Designing a nanobody against the YjcQ protein

This site on the YjcQ protein from Eubacteriales poses a mixed chemical problem. Aromatic and aliphatic side chains lie among charged ones, beside a loop rich in serine and glycine. A binder has to cover nonpolar surface while finding partners for the polar groups it takes out of water. All structures and binding effects here are predicted by computation, not measured in a laboratory.

Target sequence: MDNFKVIYKILRSLEKNMGNDEFDIKSVSAERTNISFERWEQLLIMMQDEGYIKGLVLSSGLSSTYRHITEPIRPQITIKGLEYLAENSLMRKAKEALKMAGEIL

Starting nanobody: EVQLVESGGGLVQPGGSLRLSCAASGFNLKVGLQSWVRQAPGKGLEWIGRIGIFDATEYNPSLKSLVTISRDNSKNTLYLQMNSLRAEDTATYYCATEHYDKESGEVLEYWGQGTTVTVSS

Folding the sequences together gives this model.
């Protein structure tokens, strides 16, 4: 699965579960998104670094290679993440409209 | 309190196999990140690998084919399986955990005392 499709899927799931204390991140795990765990973890960390999500607890002590996610795993979508979803929904609607226009022509 | 106790070290012949154990108390292994690290005599620390969330593992590329990390959450015990041991694998082996401390808001490191493995004919 393409990196941005995975990012979008994760952000959509977090949006749908805003305020849900019982949300389980496994619903959008590496397995559910059909990517490696390493790529999935890095995408989540990147989303937090860029301000699309918050609330990940990260560890960098024992491996100097890169940071890793640890429990508790309760990421929350930010305003910037919501803006990303809104922009990408608009782009998909525009692409569908072009597709429909092409079918008419 | 968070404690880690390694066991299972000893003398092994070259080509042999050994499984080390790391018994944890004061926290659940499942909620932390655990690593195995070794130190050969007169050398620095060498990271062996890690097990983290969802039992995802990562290994030092130079050791990847020789080692396997696992944990048994029902026994709260971390394992290191080592195969095809060589003299250069002689070292003190440590387990370590990175555990989130709610009060400080920090991830803290805790280490075991180590267990010694000697590979010698």
């Amino acid at each position: 699965m393409d990196n941005f499709k995975v990012i979008y899927k994760i952000l959509r799931s977090l949006e749908k579960n805003m305020g849900n204390d019982e949300f389980d991140i496994k619903s959008v795990s590496a397995e559910r998104t059909n990517i490696s765990f390493e790529r999935w973890e890095q995408l989540l960390i990147m989303m937090q670094d860029e301000g699309y999500i918050k609330g990940l607890v990260l560890s960098s002590g024992l491996s100097s290679t890169y940071r890793h996610i640890t429990e508790p795993i309760r990421p929350q979508i930010t305003i910037k993440g919501l803006e990303y979803l809104a922009e990408n929904s608009l782009m998909r609607k525009a692409k569908e409209a072009l597709k429909m226009a092409g079918e008419i022509l | 309190e968070v404690q880690l106790v390694e066991s299972g070290g000893g003398l092994v012949q070259p080509g042999g196999s050994l499984r080390l154990s790391c018994a944890a108390s004061g926290f659940n292994l499942k909620v932390g990140l655990q690593s195995w690290v070794r130190q050969a005599p007169g050398k620095g620390l060498e990271w062996i690998g890690r097990i983290g969330i969802f039992d995802a593992t990562e290994y030092n590329p130079s050791l990847k084919s020789l080692v396997t990390i696992s944990r048994d959450n029902s026994k709260n015990t971390l394992y290191l399986q080592m195969n095809s041991l060589r003299a250069e694998d002689t070292a003190t082996y440590y387990c370590a955990t990175e555990h989130y401390d709610k009060e400080s808001g920090e991830v803290l490191e805790y280490w075991g005392q180590g267990t010694t493995v000697t590979v010698s004919s």

Numbering is sequential along each chain, with no antibody scheme applied. Mutations are always in the binder, whose binding loops are CDR1, CDR2 and CDR3. Each variant is made from and compared with the reference, the best design so far, which at first is the starting nanobody.

1. Q: What does R50K+I53R+V107I do? A: The variant is predicted to bind far more weakly, and the reference stays. In the reference's CDR2, R50 hydrogen-bonds to target H68 and I53 rests against target F37, I69, T70 and I73, while V107 in CDR3 only grazes the target. The variant has no reliable bound structure. A charged arginine in that largely nonpolar patch is a plausible cause, but the mutations are not tested separately.

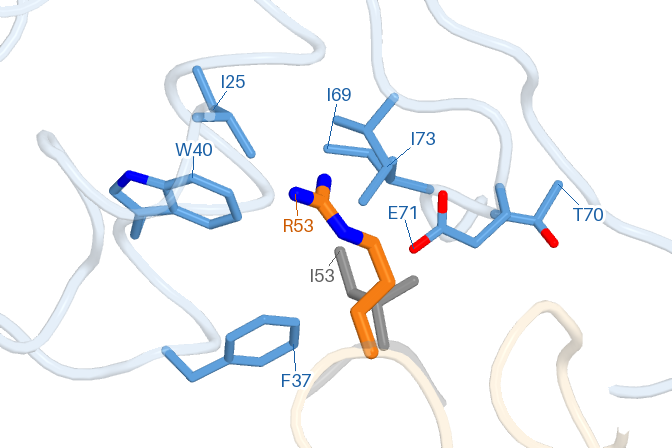
I53R overlaid on the reference pose, with the old side chain gray, the new one orange and target residues, including F37, I69 and I73, blue. Throughout, dashed lines are the polar contacts of just the one model drawn; the text follows the consensus of the predictions, so the two can differ.

2. Q: What happens with F54D alone? A: Predicted binding is much weaker, so the mutation is dropped. The ring of F54 in CDR2 lies against target K26, W40 and I73. Aspartate might seem a good partner for the lysine, yet the variant cannot be placed with confidence. Probably a small charged group cannot replace the ring's broad nonpolar face.

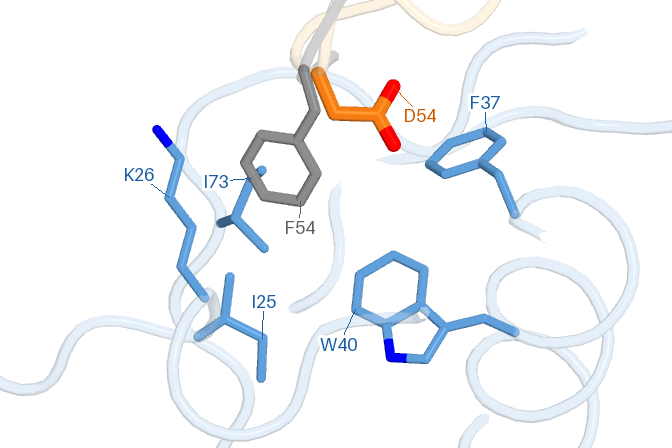
F54D overlaid on the reference pose, near target K26, W40 and I73.

3. Q: How does K30R+E98D fare? A: It is predicted to bind far more weakly and is set aside. K30 in CDR1 hardly reaches target E71, whereas E98 in CDR3 hydrogen-bonds to target S59 and the backbone of G61. No dependable complex emerges, although both charges are preserved. Aspartate is one methylene shorter than glutamate, so lost reach at position 98 is a reasonable but unproven explanation.

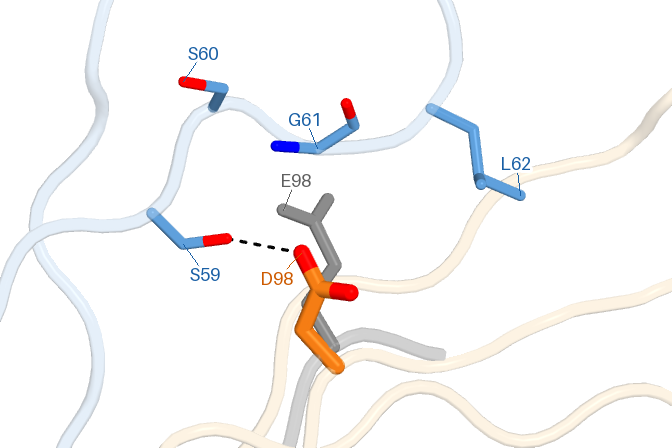
E98D beside target S59, S60, G61 and L62.

4. Q: What follows from F54Q+A56F+V107P? A: Much weaker binding is predicted, and the reference stands. Glutamine removes the ring that meets target W40, phenylalanine adds bulk where A56 in CDR2 touches target F37, and proline restricts the CDR3 backbone. The new contacts are uncertain. The result agrees with F54D, though any of these mutations could contribute.

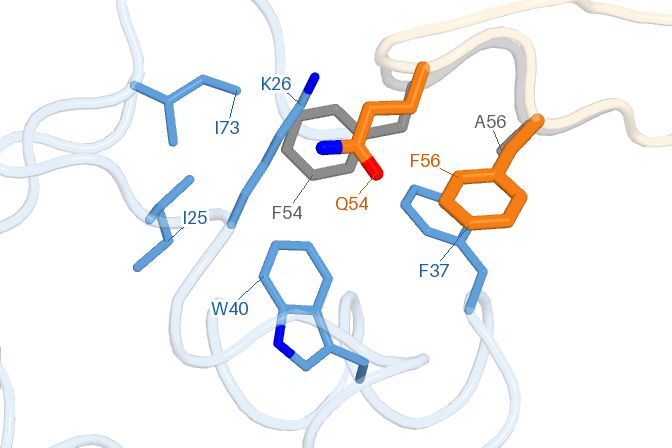
F54Q+A56F overlaid on the reference pose, near target K26, F37 and W40.

5. Q: What is the effect of A56H? A: This variant is predicted to bind more tightly and becomes the reference. Histidine keeps alanine's contact with target F37 and adds a hydrogen bond to target E38. A ring bearing polar nitrogens seems well suited to these aromatic and acidic neighbours. Elsewhere, binder V31 loses its backbone hydrogen bond to target T70 and binder A96 leaves target L62, apparently at an affordable cost.

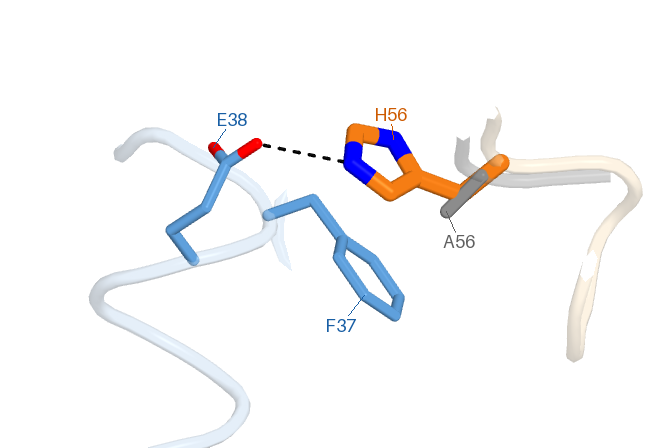
A56H beside target F37 and E38.

6. Q: How does I53M+E58Q+Y100V compare? A: It is predicted to bind far more weakly and is not kept. In the reference, I53 contacts target F37, W40, I69, T70 and I73, and methionine loses T70 and I73. In CDR3, valine at 100 keeps target V57 but trades P72 for E71. Q58 in CDR2 gains a hydrogen bond to target E38, where E58 only brushes target H68. That bond apparently cannot offset the altered packing.

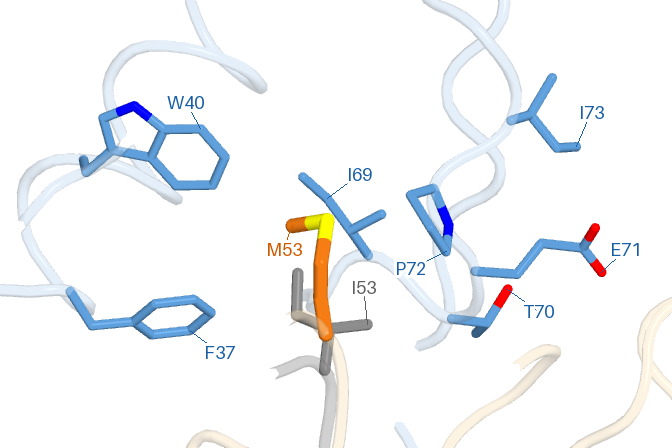
I53M among target F37, W40, I69, T70 and I73.

7. Q: What comes of E58P+E98D+Y100I? A: The prediction is weaker binding, leaving the reference in place. D98 still hydrogen-bonds to target S59 but loses glutamate's bonds to the backbone of G61 and L62, consistent with its shorter reach. I100 holds target V57 without P72, and P58 makes no lasting contact. Binder V31 also parts from target E71, and binder I53 from target W40, so the cost may be spread widely.

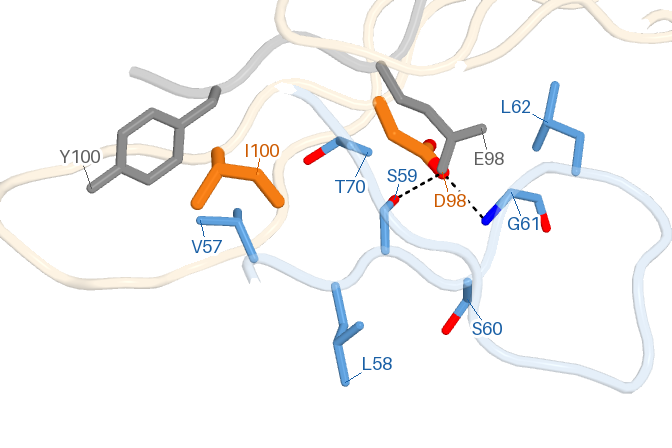
E98D+Y100I near target V57, S59, G61 and L62.

8. Q: What does R50L+E98L do? A: The variant is predicted to bind much more weakly and is discarded. In the reference, R50 hydrogen-bonds to target H68 and the L62 backbone, while E98 bonds to the target loop from S59 to L62. Leucine side chains can make none of these bonds. That may explain why no convincing bound arrangement appears, though each mutation's share is unknown.

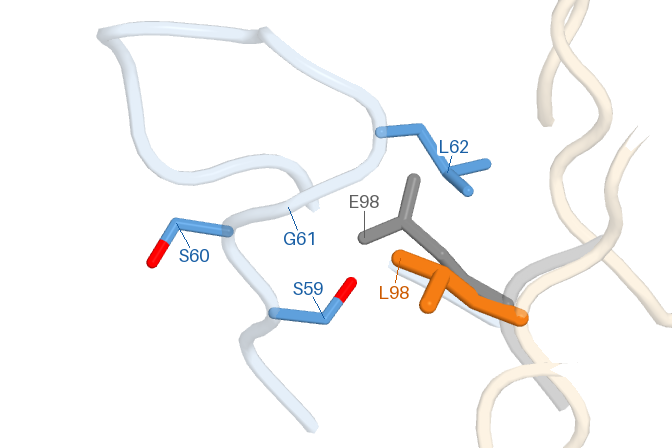
E98L beside the target loop from S59 to L62.

9. Q: What happens with G52R? A: Predicted binding is far weaker, so glycine stays. G52 in CDR2 has no persistent target contact and the variant has no trustworthy pose, so contacts do not explain the result. Arginine may crowd the interface, or the loop may need glycine's backbone freedom to position binder residues 53 and 54.

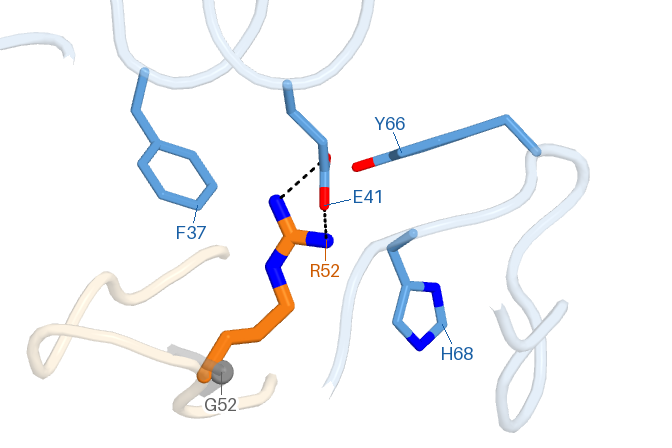
G52R with target F37, E41, Y66 and H68.

10. Q: How does I53Y+Y100L fare? A: It is predicted to bind far more weakly, and neither mutation is retained. Tyrosine may be too bulky for the spot that I53 fills among target F37, W40 and I69. Leucine also removes the ring that Y100 sets against target V57 and P72. Without a reliable complex or separate tests, these explanations cannot be told apart.

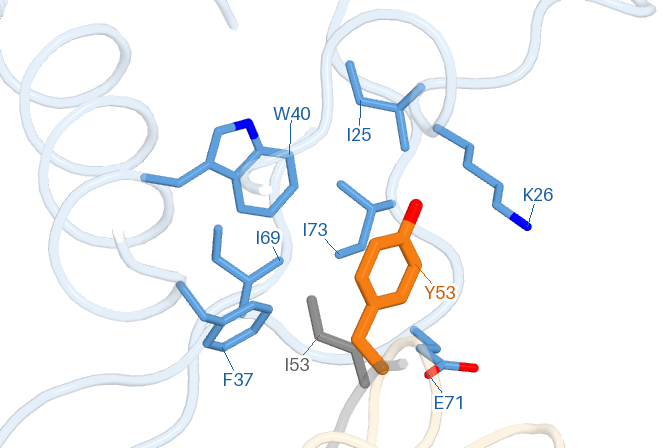
I53Y among target F37, W40, I69 and I73.

11. Q: What is the effect of E98L+V107Y? A: Much weaker binding is predicted, and the reference is unchanged. Leucine cannot reproduce the hydrogen bonds from E98 to target S59, G61 and L62, while tyrosine enlarges a side chain that only skims the target. The variant's placement is unresolved. Sharing E98L with variant 8 casts suspicion on that mutation without isolating it.

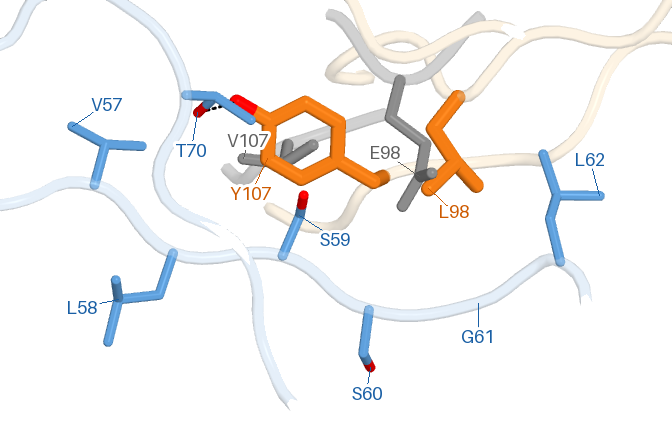
E98L+V107Y near target V57, S59, G61, L62 and T70.

12. Q: What follows from V31K+L33I? A: The pair is predicted to bind more tightly, and both mutations enter the reference. In CDR1, lysine at 31 lies against target E71 as valine does, but brings a positive charge that may complement the glutamate. At 33, leucine's contact with target H68 gives way to isoleucine's with T70. Charge, shape or both could account for the gain.

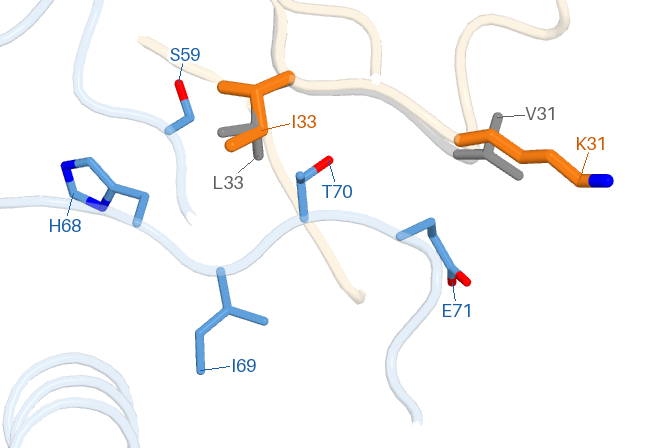
V31K+L33I near target H68, T70 and E71.

13. Q: How does K30G+E109D compare? A: It is predicted to bind about as tightly as the reference, which stays. Binder position 30 only brushes target E71, whether lysine or glycine. In CDR3, shortening E109 reduces its packing against target L62 to a glancing touch. Neither original side chain seems essential, unless opposing effects cancel.

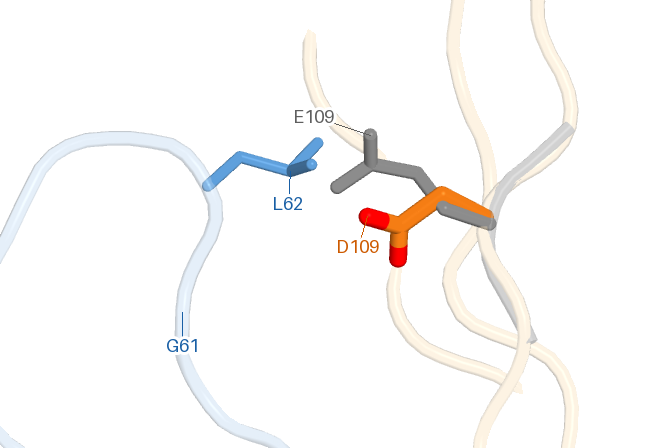
E109D beside target G61 and L62.

14. Q: What comes of I33F+R50H+F54N? A: This variant is predicted to bind far more weakly and is dropped. It enlarges the side chain against target T70, shortens the one against target H68, and removes the ring against target K26, W40 and I73. No credible pose results. F54N fits the pattern of other polar replacements at 54, but its companions may matter too.

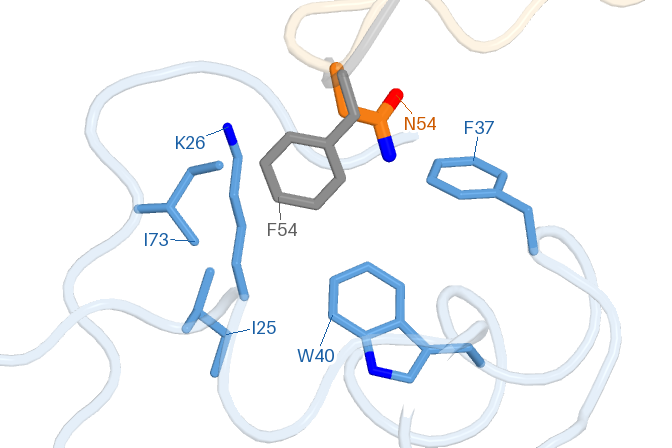
F54N overlaid on the reference pose, near target K26, W40 and I73.

15. Q: What does K31F+H56A do? A: Predicted binding is weaker, so the reference keeps K31 and H56. Phenylalanine still touches target E71 but offers no positive charge. Alanine still touches target F37 but loses the hydrogen bond to E38. Since this reverses the mutation isolated in variant 5, position 56 probably explains at least part of the decline.

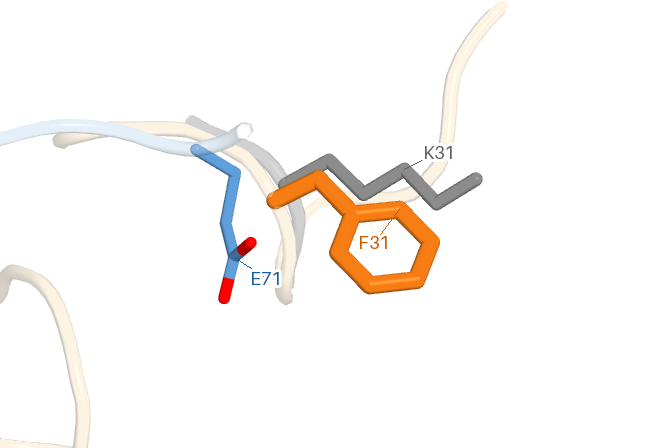
K31F beside target E71.

16. Q: What happens with K31F+I33L+H56S? A: It is predicted to bind much more weakly and is not carried forward. The new side chains still meet target E71, T70 and F37, respectively, but the hydrogen bond to target E38 is gone. Serine has a hydroxyl, yet may be too short to reach. The contacts alone do not explain why the drop exceeds that of variant 15.

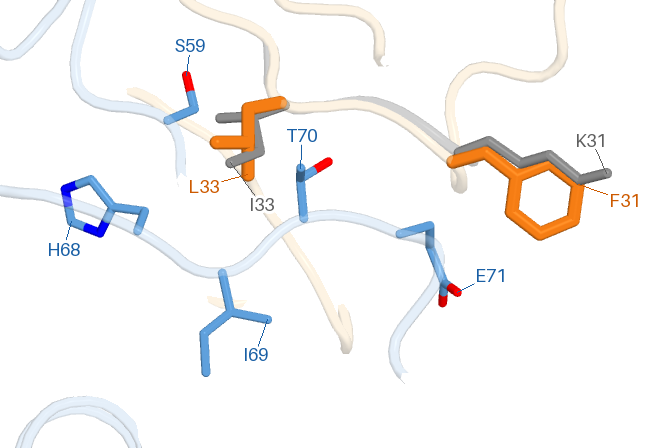
K31F+I33L near target H68, T70 and E71.

17. Q: How does I53L fare alone? A: Predicted binding is essentially unchanged, and the reference remains. Leucine preserves the contacts with target F37, W40, I69 and I73 while giving up T70, and binder F54 loses touch with target I73. The patch appears to tolerate different branching when size and nonpolar character are conserved.

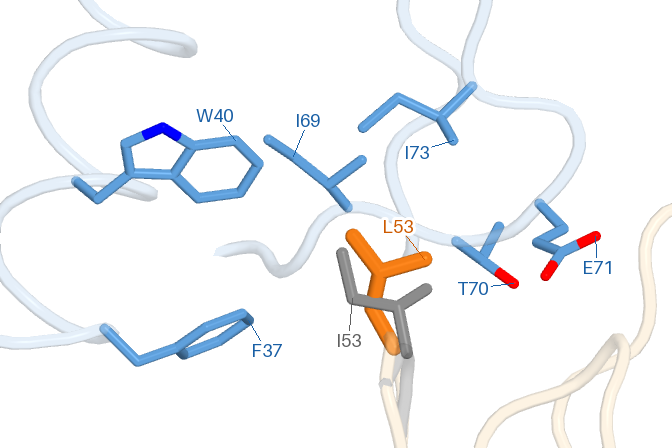
I53L among target F37, W40, I69, T70 and I73.

18. Q: What is the effect of L29I+K30G+I53L? A: The combination is predicted to bind more tightly and becomes the reference. L53 keeps the nonpolar patch, exchanging target T70 for E71, and binder F54 again loses target I73. In CDR1, position 29 still has no stable contact and position 30 still just grazes target E71, but the backbone of binder G32 gains a hydrogen bond to that glutamate. The mutations at 29 and 30 may let the loop settle differently, though no single mutation can take the credit.

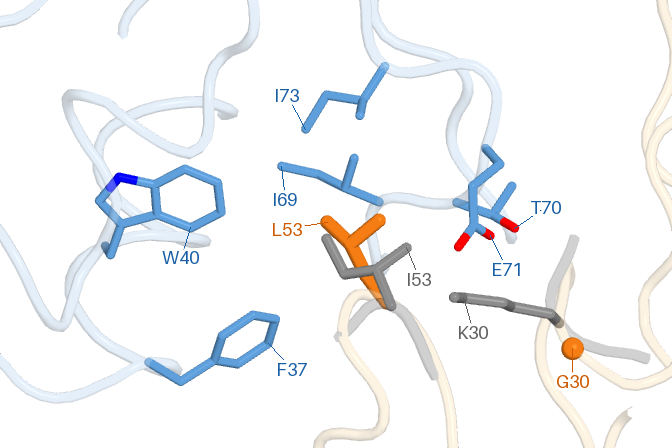
K30G+I53L with target F37, W40, I69, E71 and I73.

19. Q: What follows from L53N? A: The variant is predicted to bind far more weakly, so leucine stays. L53 nestles against target F37, W40, I69, E71 and I73, whereas the asparagine variant has no well-defined binding position. The two side chains are similar in size and shape, which points to polarity as the cause. An amide here would probably give up water without finding adequate replacement partners.

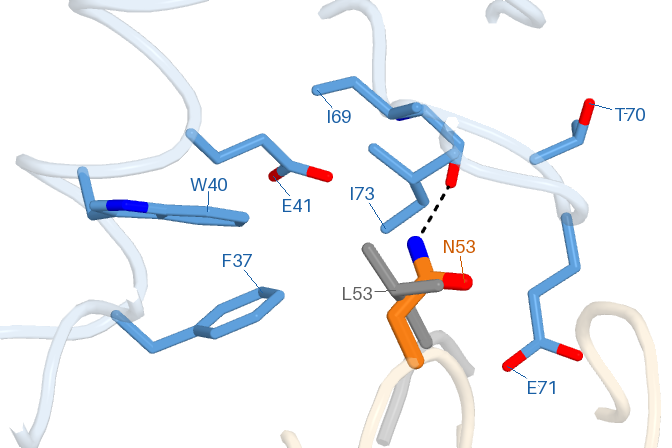
L53N among target F37, W40, I69, E71 and I73.

The best design overall is variant 18, which carries L29I+K30G+V31K+L33I+I53L+A56H relative to the starting nanobody and is predicted to bind far more tightly than it.

Final sequence: EVQLVESGGGLVQPGGSLRLSCAASGFNIGKGIQSWVRQAPGKGLEWIGRIGLFDHTEYNPSLKSLVTISRDNSKNTLYLQMNSLRAEDTATYYCATEHYDKESGEVLEYWGQGTTVTVSS

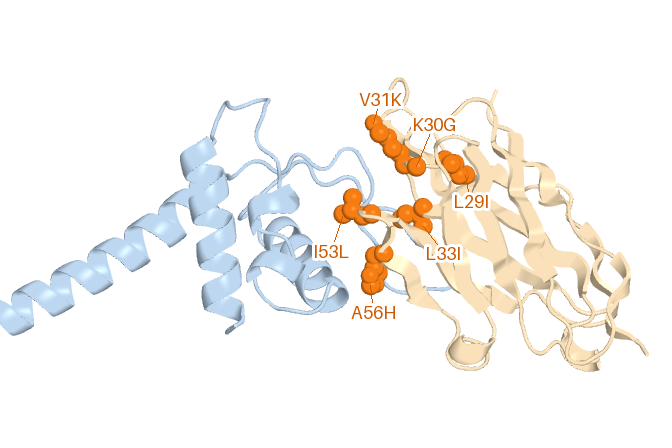
The final complex, with the target pale blue, the binder pale orange and side chains that differ from the start as orange spheres.

In the final interface, which is modelled with confidence, CDR2 covers the target's nonpolar patch. The predictions favor leucine or isoleucine at binder position 53, against target F37, W40, I69 and I73, and phenylalanine at 54, against target K26 and W40. Beside them they favor glycine at 52 and histidine at 56, whose ring both touches target F37 and hydrogen-bonds to E38.

Around that patch, the favored CDR1 combines K31 and the G32 backbone at target E71 with I33 at target T70. Binder E98 supplies a carboxylate long enough to reach both target S59 and the G61 backbone. The best design also retains R50 against target H68 and Y100 against target V57 and P72, although the evidence for all these surrounding positions comes from combined mutations.

The predictions argue against polar or charged replacements at binder positions 53 and 54, and against arginine at 52. Less directly, they disfavor a bulky ring at 53 and a shorter or nonpolar side chain at 98. They favor a binder that covers the nonpolar patch with side chains of matching size and reaches the polar groups around it with hydrogen bonds.